User: The target is an ABM domain-containing protein from Kribbella, possibly one domain of it: METFEVRIAGFADVDEALAMQETVARVLCPEQEHNGPCEVPWGFSVDGPDQLVLGIYATAEKAASVVEDVRPAVEPREVTLMNGTPGRFDELADQYRIEHPAR

The starting design is an 81-residue minibinder: SRRKRRLVREVAEAVEELRENHRVLGPGPKDYLEKLLRRYLEALEVIYRHLKRQEEVSSGERREAIREAMEIVERAMRELQ

A model of the two together, with the target as the first chain:
Amino acid sequence: METFEVRIAGFADVDEALAMQETVARVLCPEQEHNGPCEVPWGFSVDGPDQLVLGIYATAEKAASVVEDVRPAVEPREVTLMNGTPGRFDELADQYRIEHPAR
Amino acid sequence: SRRKRRLVREVAEAVEELRENHRVLGPGPKDYLEKLLRRYLEALEVIYRHLKRQEEVSSGERREAIREAMEIVERAMRELQ
Repeated sequence: METFEVRIAGFADVDEALAMQETVARVLCPEQEHNGPCEVPWGFSVDGPDQLVLGIYATAEKAASVVEDVRPAVEPREVTLMNGTPGRFDELADQYRIEHPAR
Repeated sequence: SRRKRRLVREVAEAVEELRENHRVLGPGPKDYLEKLLRRYLEALEVIYRHLKRQEEVSSGERREAIREAMEIVERAMRELQ
């Protein structure tokens, strides 16, 4: 498992990008947080005035699946999958480790 | 919003539970108590970093509620160290 970034571009300004967070979060966690944990740890950030960044801690296969689930929800905006930036979204891996103790 | 109030309430409840567990356990097996406290401190730090990221992408009332939750978590981490 690794940290990935799902980047969504094509926003007119940062306010438009931030407003998209709820739509993307519903794709990742359809049952709401009160029905149990989402499948993967995730969080949002922004890059510049025009990109919403979704960080996820997942397998490469799961990250690809997340991209394909997000893409139709945010059309016509471009969706790009990238490796996670070192030092960014570090809380996701730590969350996973705490929730799944190693032996 | 309802989700934001639930988040603040859940953090406050977790902090109070950690404080109560620390007081109630007393001078039991030191190794067990230390492991339990370390696990709670790790969870609080993860919660704090999640809140900080959410603050960065929030505004208005949502941002202020997140800041209140961050203050609660930060205080609890200081008390447990």

What is the site like?

Reply: It combines hydrophobic target residues, including Leu18, Trp42, Phe44 and Ile98, with a loop running from Gln32 to Pro37 and an acidic helix bearing Asp90, Glu91, Asp94 and Glu99. The starting design has no reliable placement on the target. All structures and binding effects here are predictions, not experimental findings.

User: What does G26L do, in a binder loop?

Reply: Computed binding goes up sharply, and this variant becomes the current lead. The binder now takes a defined pose, although its Leu26 makes no consistent target contact. Leucine allows fewer backbone conformations than glycine, so it may help by shaping the loop.

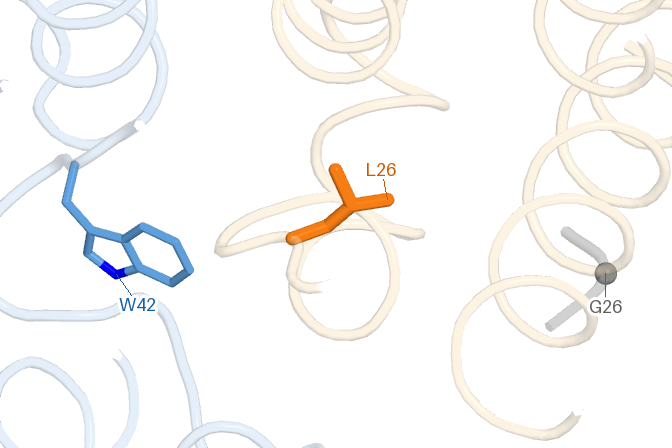
G26L near target Trp42, with the old binder overlaid on the new pose, the old side chain gray, the new one orange and target residues blue. Here and below, any dashes link polar atoms that lie close in one sampled model; only those that persist from model to model count as bonds in the text.

User: What about V46Q, in the binder's third helix?

Reply: This variant is expected to be a much weaker binder. Binder Val46 rests against target Asp94, Gln95 and Ile98, whereas glutamine leaves no reliable pose. A longer, polar side chain probably fits this spot poorly.

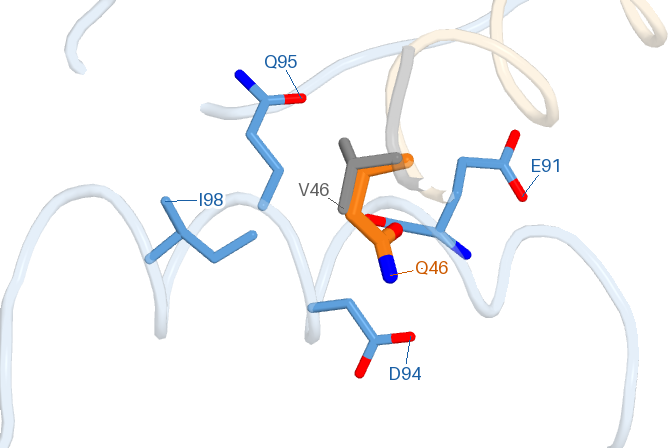
V46Q overlaid on the earlier pose, with target Glu91, Asp94, Gln95 and Ile98.

User: And Y32V, in the second helix?

Reply: Computed binding goes down steeply. Binder Tyr32 lies against target Pro37 and Glu99 and hydrogen-bonds to Gln95 and Glu99. Valine has neither the ring's reach nor its hydroxyl, which may be why the placement becomes uncertain.

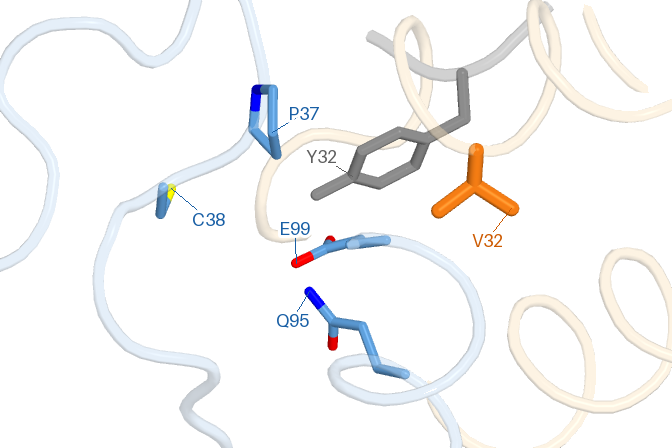
Y32V overlaid on the earlier pose, with target Pro37, Cys38, Gln95 and Glu99.

User: How does K30Q fare, in the same helix?

Reply: It is expected to be a weaker binder. Neither lysine nor glutamine keeps a target contact here. Elsewhere, a hydrogen bond to target Gln21 passes from the backbone of binder Val57 to binder Gln54. The contacts do not clearly explain the decline, though losing positive charge near an acidic target could matter.

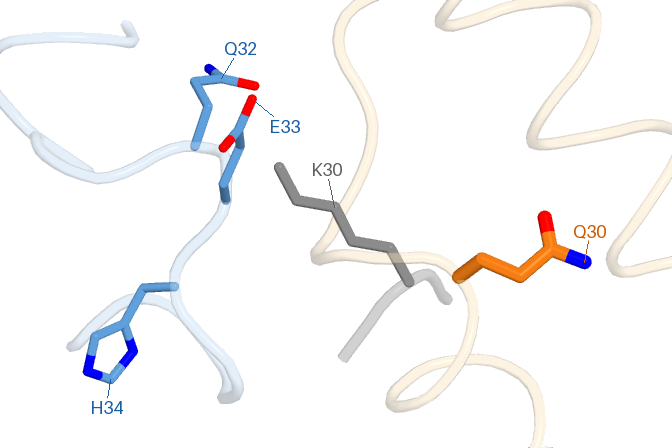
K30Q with target Gln32, Glu33 and His34.

User: What happens with R53G, in the third helix?

Reply: Computed binding goes far down. Binder Arg53 forms a salt bridge with target Glu91 and leans on Phe44 and Phe89, despite the like charge of target Arg88 nearby. Glycine offers neither charge nor side-chain surface, and no dependable pose remains.

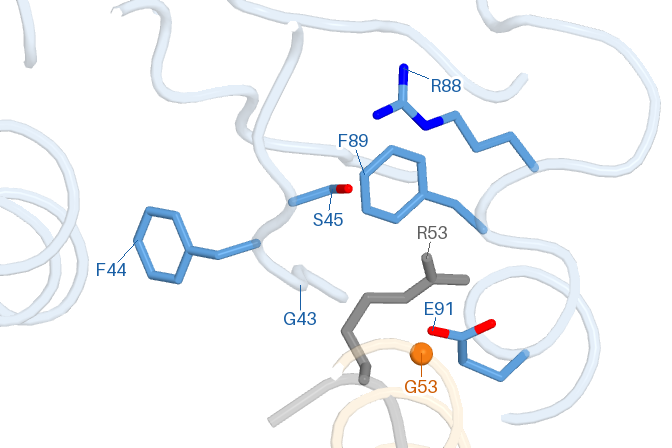
R53G overlaid on the earlier pose, with target Phe44, Arg88, Phe89 and Glu91.

User: What about G28F, in the loop?

Reply: This variant is expected to be a stronger binder and becomes the current lead, keeping G26L. Glycine has no lasting contact here, while binder Phe28 settles against target Gln95. The added surface, and perhaps a stiffer loop, seem to outweigh losses elsewhere: binder Val46 leaves target Ile98, and binder Val57 loses its packing and backbone hydrogen bond with target Gln21.

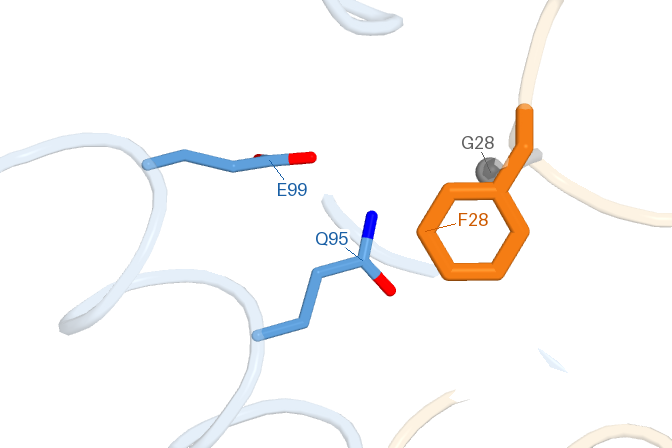
G28F with target Gln95 and Glu99.

User: And E42H, in the third helix?

Reply: Computed binding is essentially unchanged, so the current lead stays. Histidine touches target Ile98 as glutamate does, suggesting that this contact does not need an acid. Binder Tyr32 loses its hydrogen bond to target Glu99 without evident net cost.

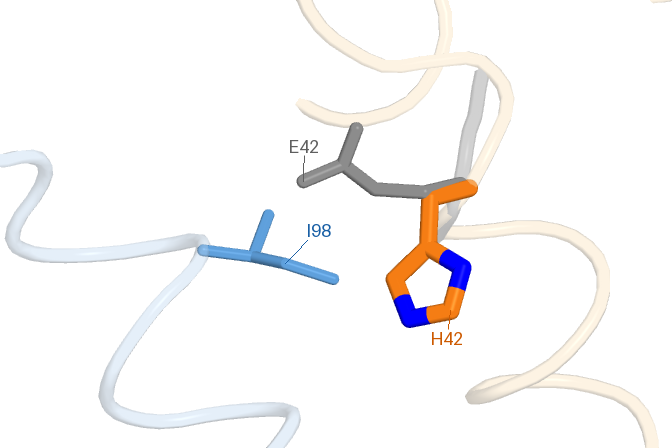
E42H with target Ile98.

User: What does the loop swap P27G do?

Reply: A much weaker binder is expected. Binder Pro27 sits against target Trp42, and with glycine the pose is no longer well defined. Proline both restricts the backbone and pairs well with aromatic rings, so either loss could be responsible.

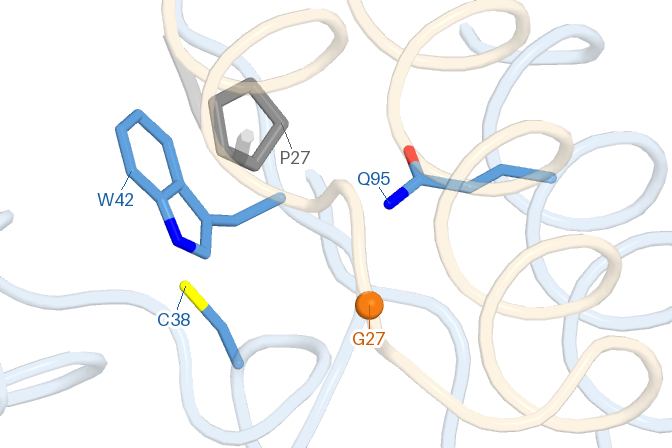
P27G overlaid on the earlier pose, with target Cys38, Trp42 and Gln95.

User: How about P29L, further along that loop?

Reply: Computed binding goes down heavily. Binder Pro29 nestles against target Glu33 and His34, while the leucine variant cannot be placed reliably. Leucine may be too bulky, or may fail to hold the turn into the binder's second helix.

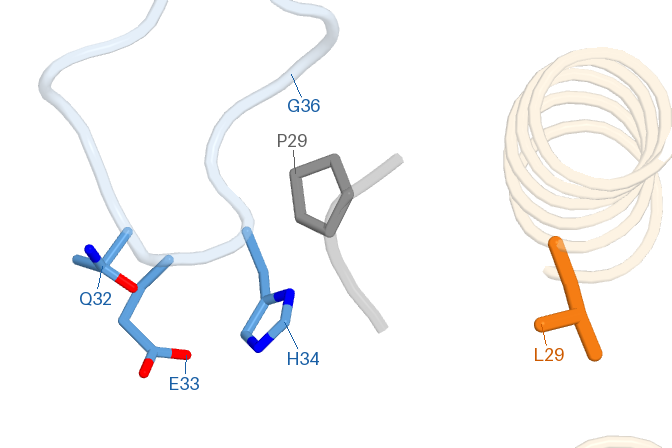
P29L overlaid on the earlier pose, with target Gln32, Glu33, His34 and Gly36.

User: What does R53V give?

Reply: It is expected to be a far weaker binder. In the current lead, Arg53 touches target Gly43, Phe44 and Phe89, hydrogen-bonds to the Arg88 backbone and pairs with Glu91. Valine, like glycine, leaves the pose unresolved, suggesting that a short hydrophobic group cannot replace arginine's reach and charge.

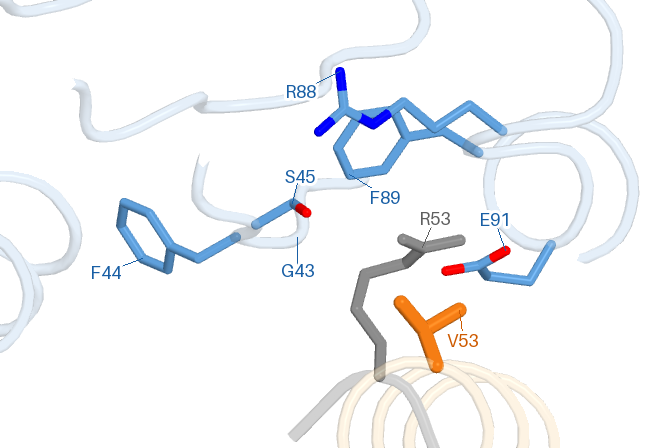
R53V overlaid on the earlier pose, with target Gly43, Phe44, Arg88, Phe89 and Glu91.

User: And P29E?

Reply: Computed binding goes down sharply. The binder proline's fit against target Glu33 and His34 gives way to an uncertain placement. Repulsion from Glu33 could contribute, but since uncharged leucine also fares badly, losing proline's shape is the simpler explanation.

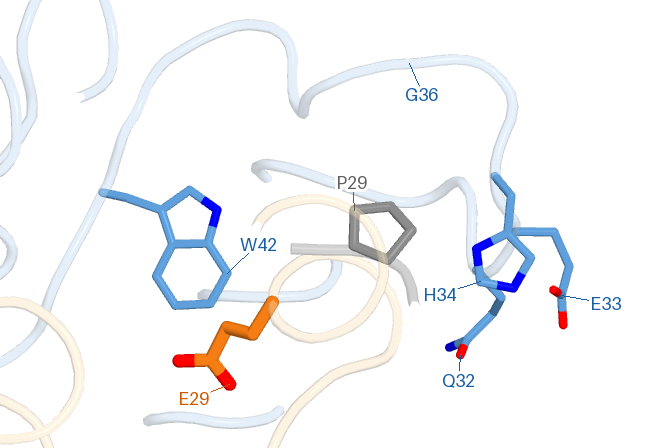
P29E overlaid on the earlier pose, with target Gln32, Glu33, His34 and Trp42.

User: What about L25Y, in the same loop?

Reply: This variant is expected to be a much stronger binder and becomes the current lead, retaining G26L and G28F. Binder Tyr25 keeps leucine's contacts with target Gln21, Glu22 and Trp42 and also reaches Phe44, so its ring probably suits this aromatic patch.

Binder Arg23 also gains hydrogen bonds, to the backbone of target Asp15 and through its own backbone to target Gln21. The apparent costs are that binder Glu16 approaches the like-charged target Glu33, and binder Tyr32 and Val57 lose packing against target Glu99 and Ser45, respectively.

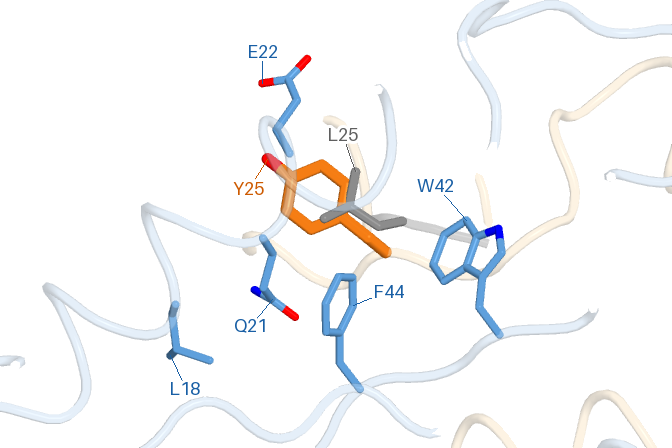
L25Y with target Leu18, Gln21, Glu22, Trp42 and Phe44.

User: How does Y32E fare?

Reply: Computed binding goes down by a wide margin. Binder Tyr32 now lies along the target loop from His34 to Pro37 and hydrogen-bonds to Glu99, whereas glutamate holds no stable contact. Binder Leu36 picks up target Ile98, but binder Arg23 and Pro29 lose target Asp15 and Glu33, respectively. Together with the valine result, this suggests that the aromatic side chain matters.

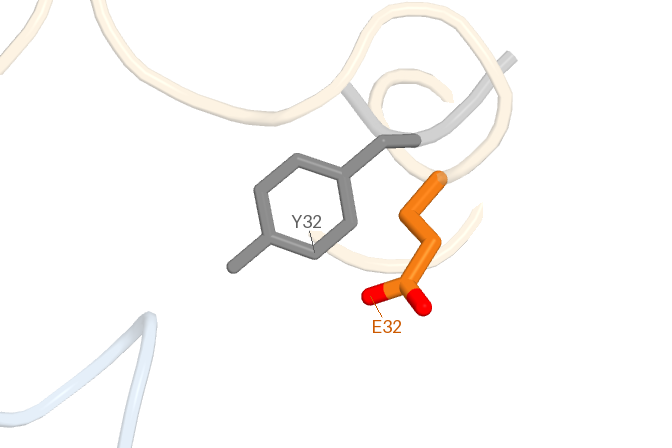
Y32E with the old binder overlaid on the new pose and no target residue close enough to draw.

User: What happens with E42W?

Reply: Computed binding stays about level, and the swap is not carried forward. Binder Glu42 now has a salt bridge to target Arg97 as well as touching Ile98. Tryptophan keeps the Ile98 contact and trades the bridge for packing against target Asp94, while binder Arg53 gains contact with target Gly43 and a hydrogen bond to the Phe44 backbone. These changes may roughly cancel.

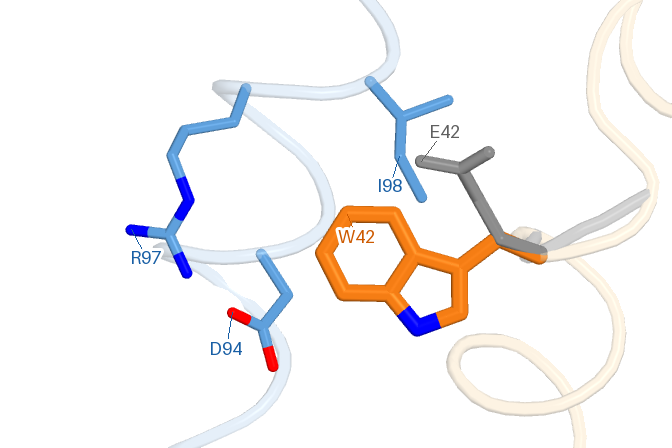
E42W with target Asp94, Arg97 and Ile98.

User: And L26G?

Reply: The variant is expected to be a much weaker binder. Binder Leu26 only grazes target Trp42, and glycine has no persistent contact, yet the pose moves. Binder Arg23 loses its hydrogen bonds to target Asp15 and Gln21, and new contacts, such as binder Phe28 with target Glu99, do not appear to compensate. As with G26L, leucine seems to act through the loop's shape.

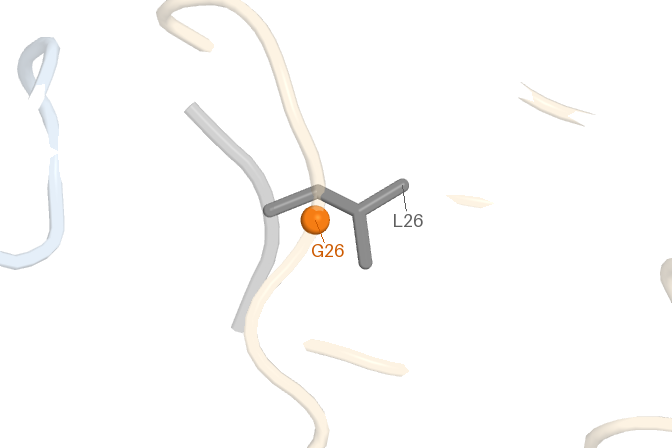
L26G with the old binder overlaid on the new pose and no target residue near enough to show.

User: What does F28W do?

Reply: Computed binding goes down, so the current lead keeps Phe28. Both rings meet target Gln95, tryptophan adds a hydrogen bond to target Glu99, and binder Tyr32 regains packing against that glutamate. These added contacts do not explain the decline.

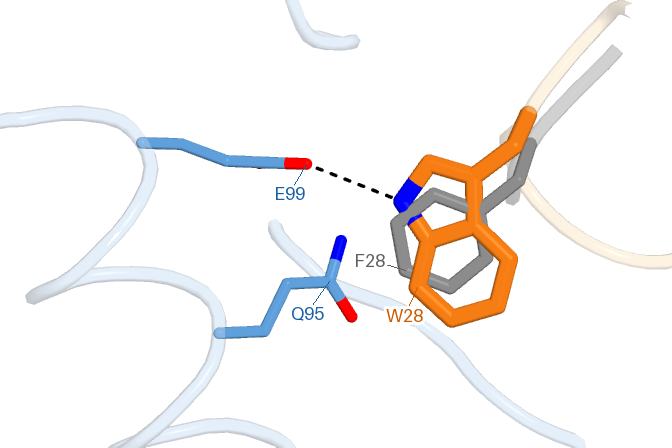
F28W with target Gln95 and Glu99.

User: Which design comes out best overall?

Reply: The one combining L25Y, G26L and G28F, which has a confidently predicted interface and is expected to be a much stronger binder than the start. Its sequence is: SRRKRRLVREVAEAVEELRENHRVYLPFPKDYLEKLLRRYLEALEVIYRHLKRQEEVSSGERREAIREAMEIVERAMRELQ

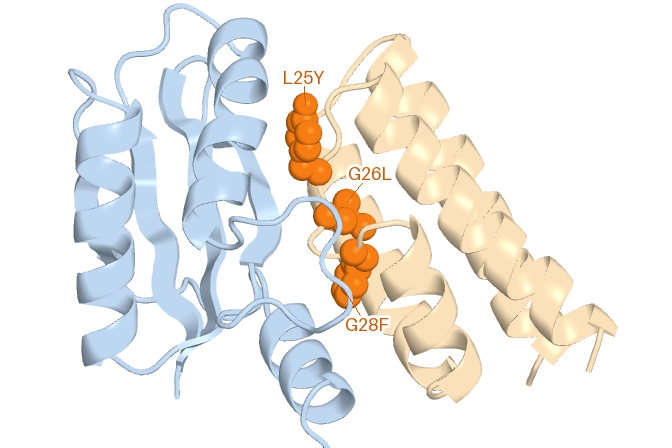
The final complex, with the target pale blue, the binder pale orange and side chains that differ from the start as orange spheres.

User: What does this target want from a binder?

Reply: The predictions favor a binder loop rich in rings and apparently restrained in shape: Tyr25 against target Trp42 and Phe44, Pro27 against target Trp42, Phe28 against target Gln95, and Pro29 against target Gln32 to His34. Binder Leu26 seems to support that loop indirectly, while binder Tyr32 covers target His34 to Pro37 and hydrogen-bonds to Glu99.

Along the target's acidic helix, they favor compact Val46 and long, positive Arg53 on the binder, the latter pairing with target Asp90 and Glu91. Binder Arg49 and His50 also engage that helix, though no swap tests them, and binder position 42 accepts glutamate, histidine or tryptophan beside target Ile98.

On the binder, the predictions argue against glycine at positions 26 to 28, replacing either loop proline, shortening Tyr32 or Arg53, glutamine at 30 or 46, and enlarging Phe28 to tryptophan.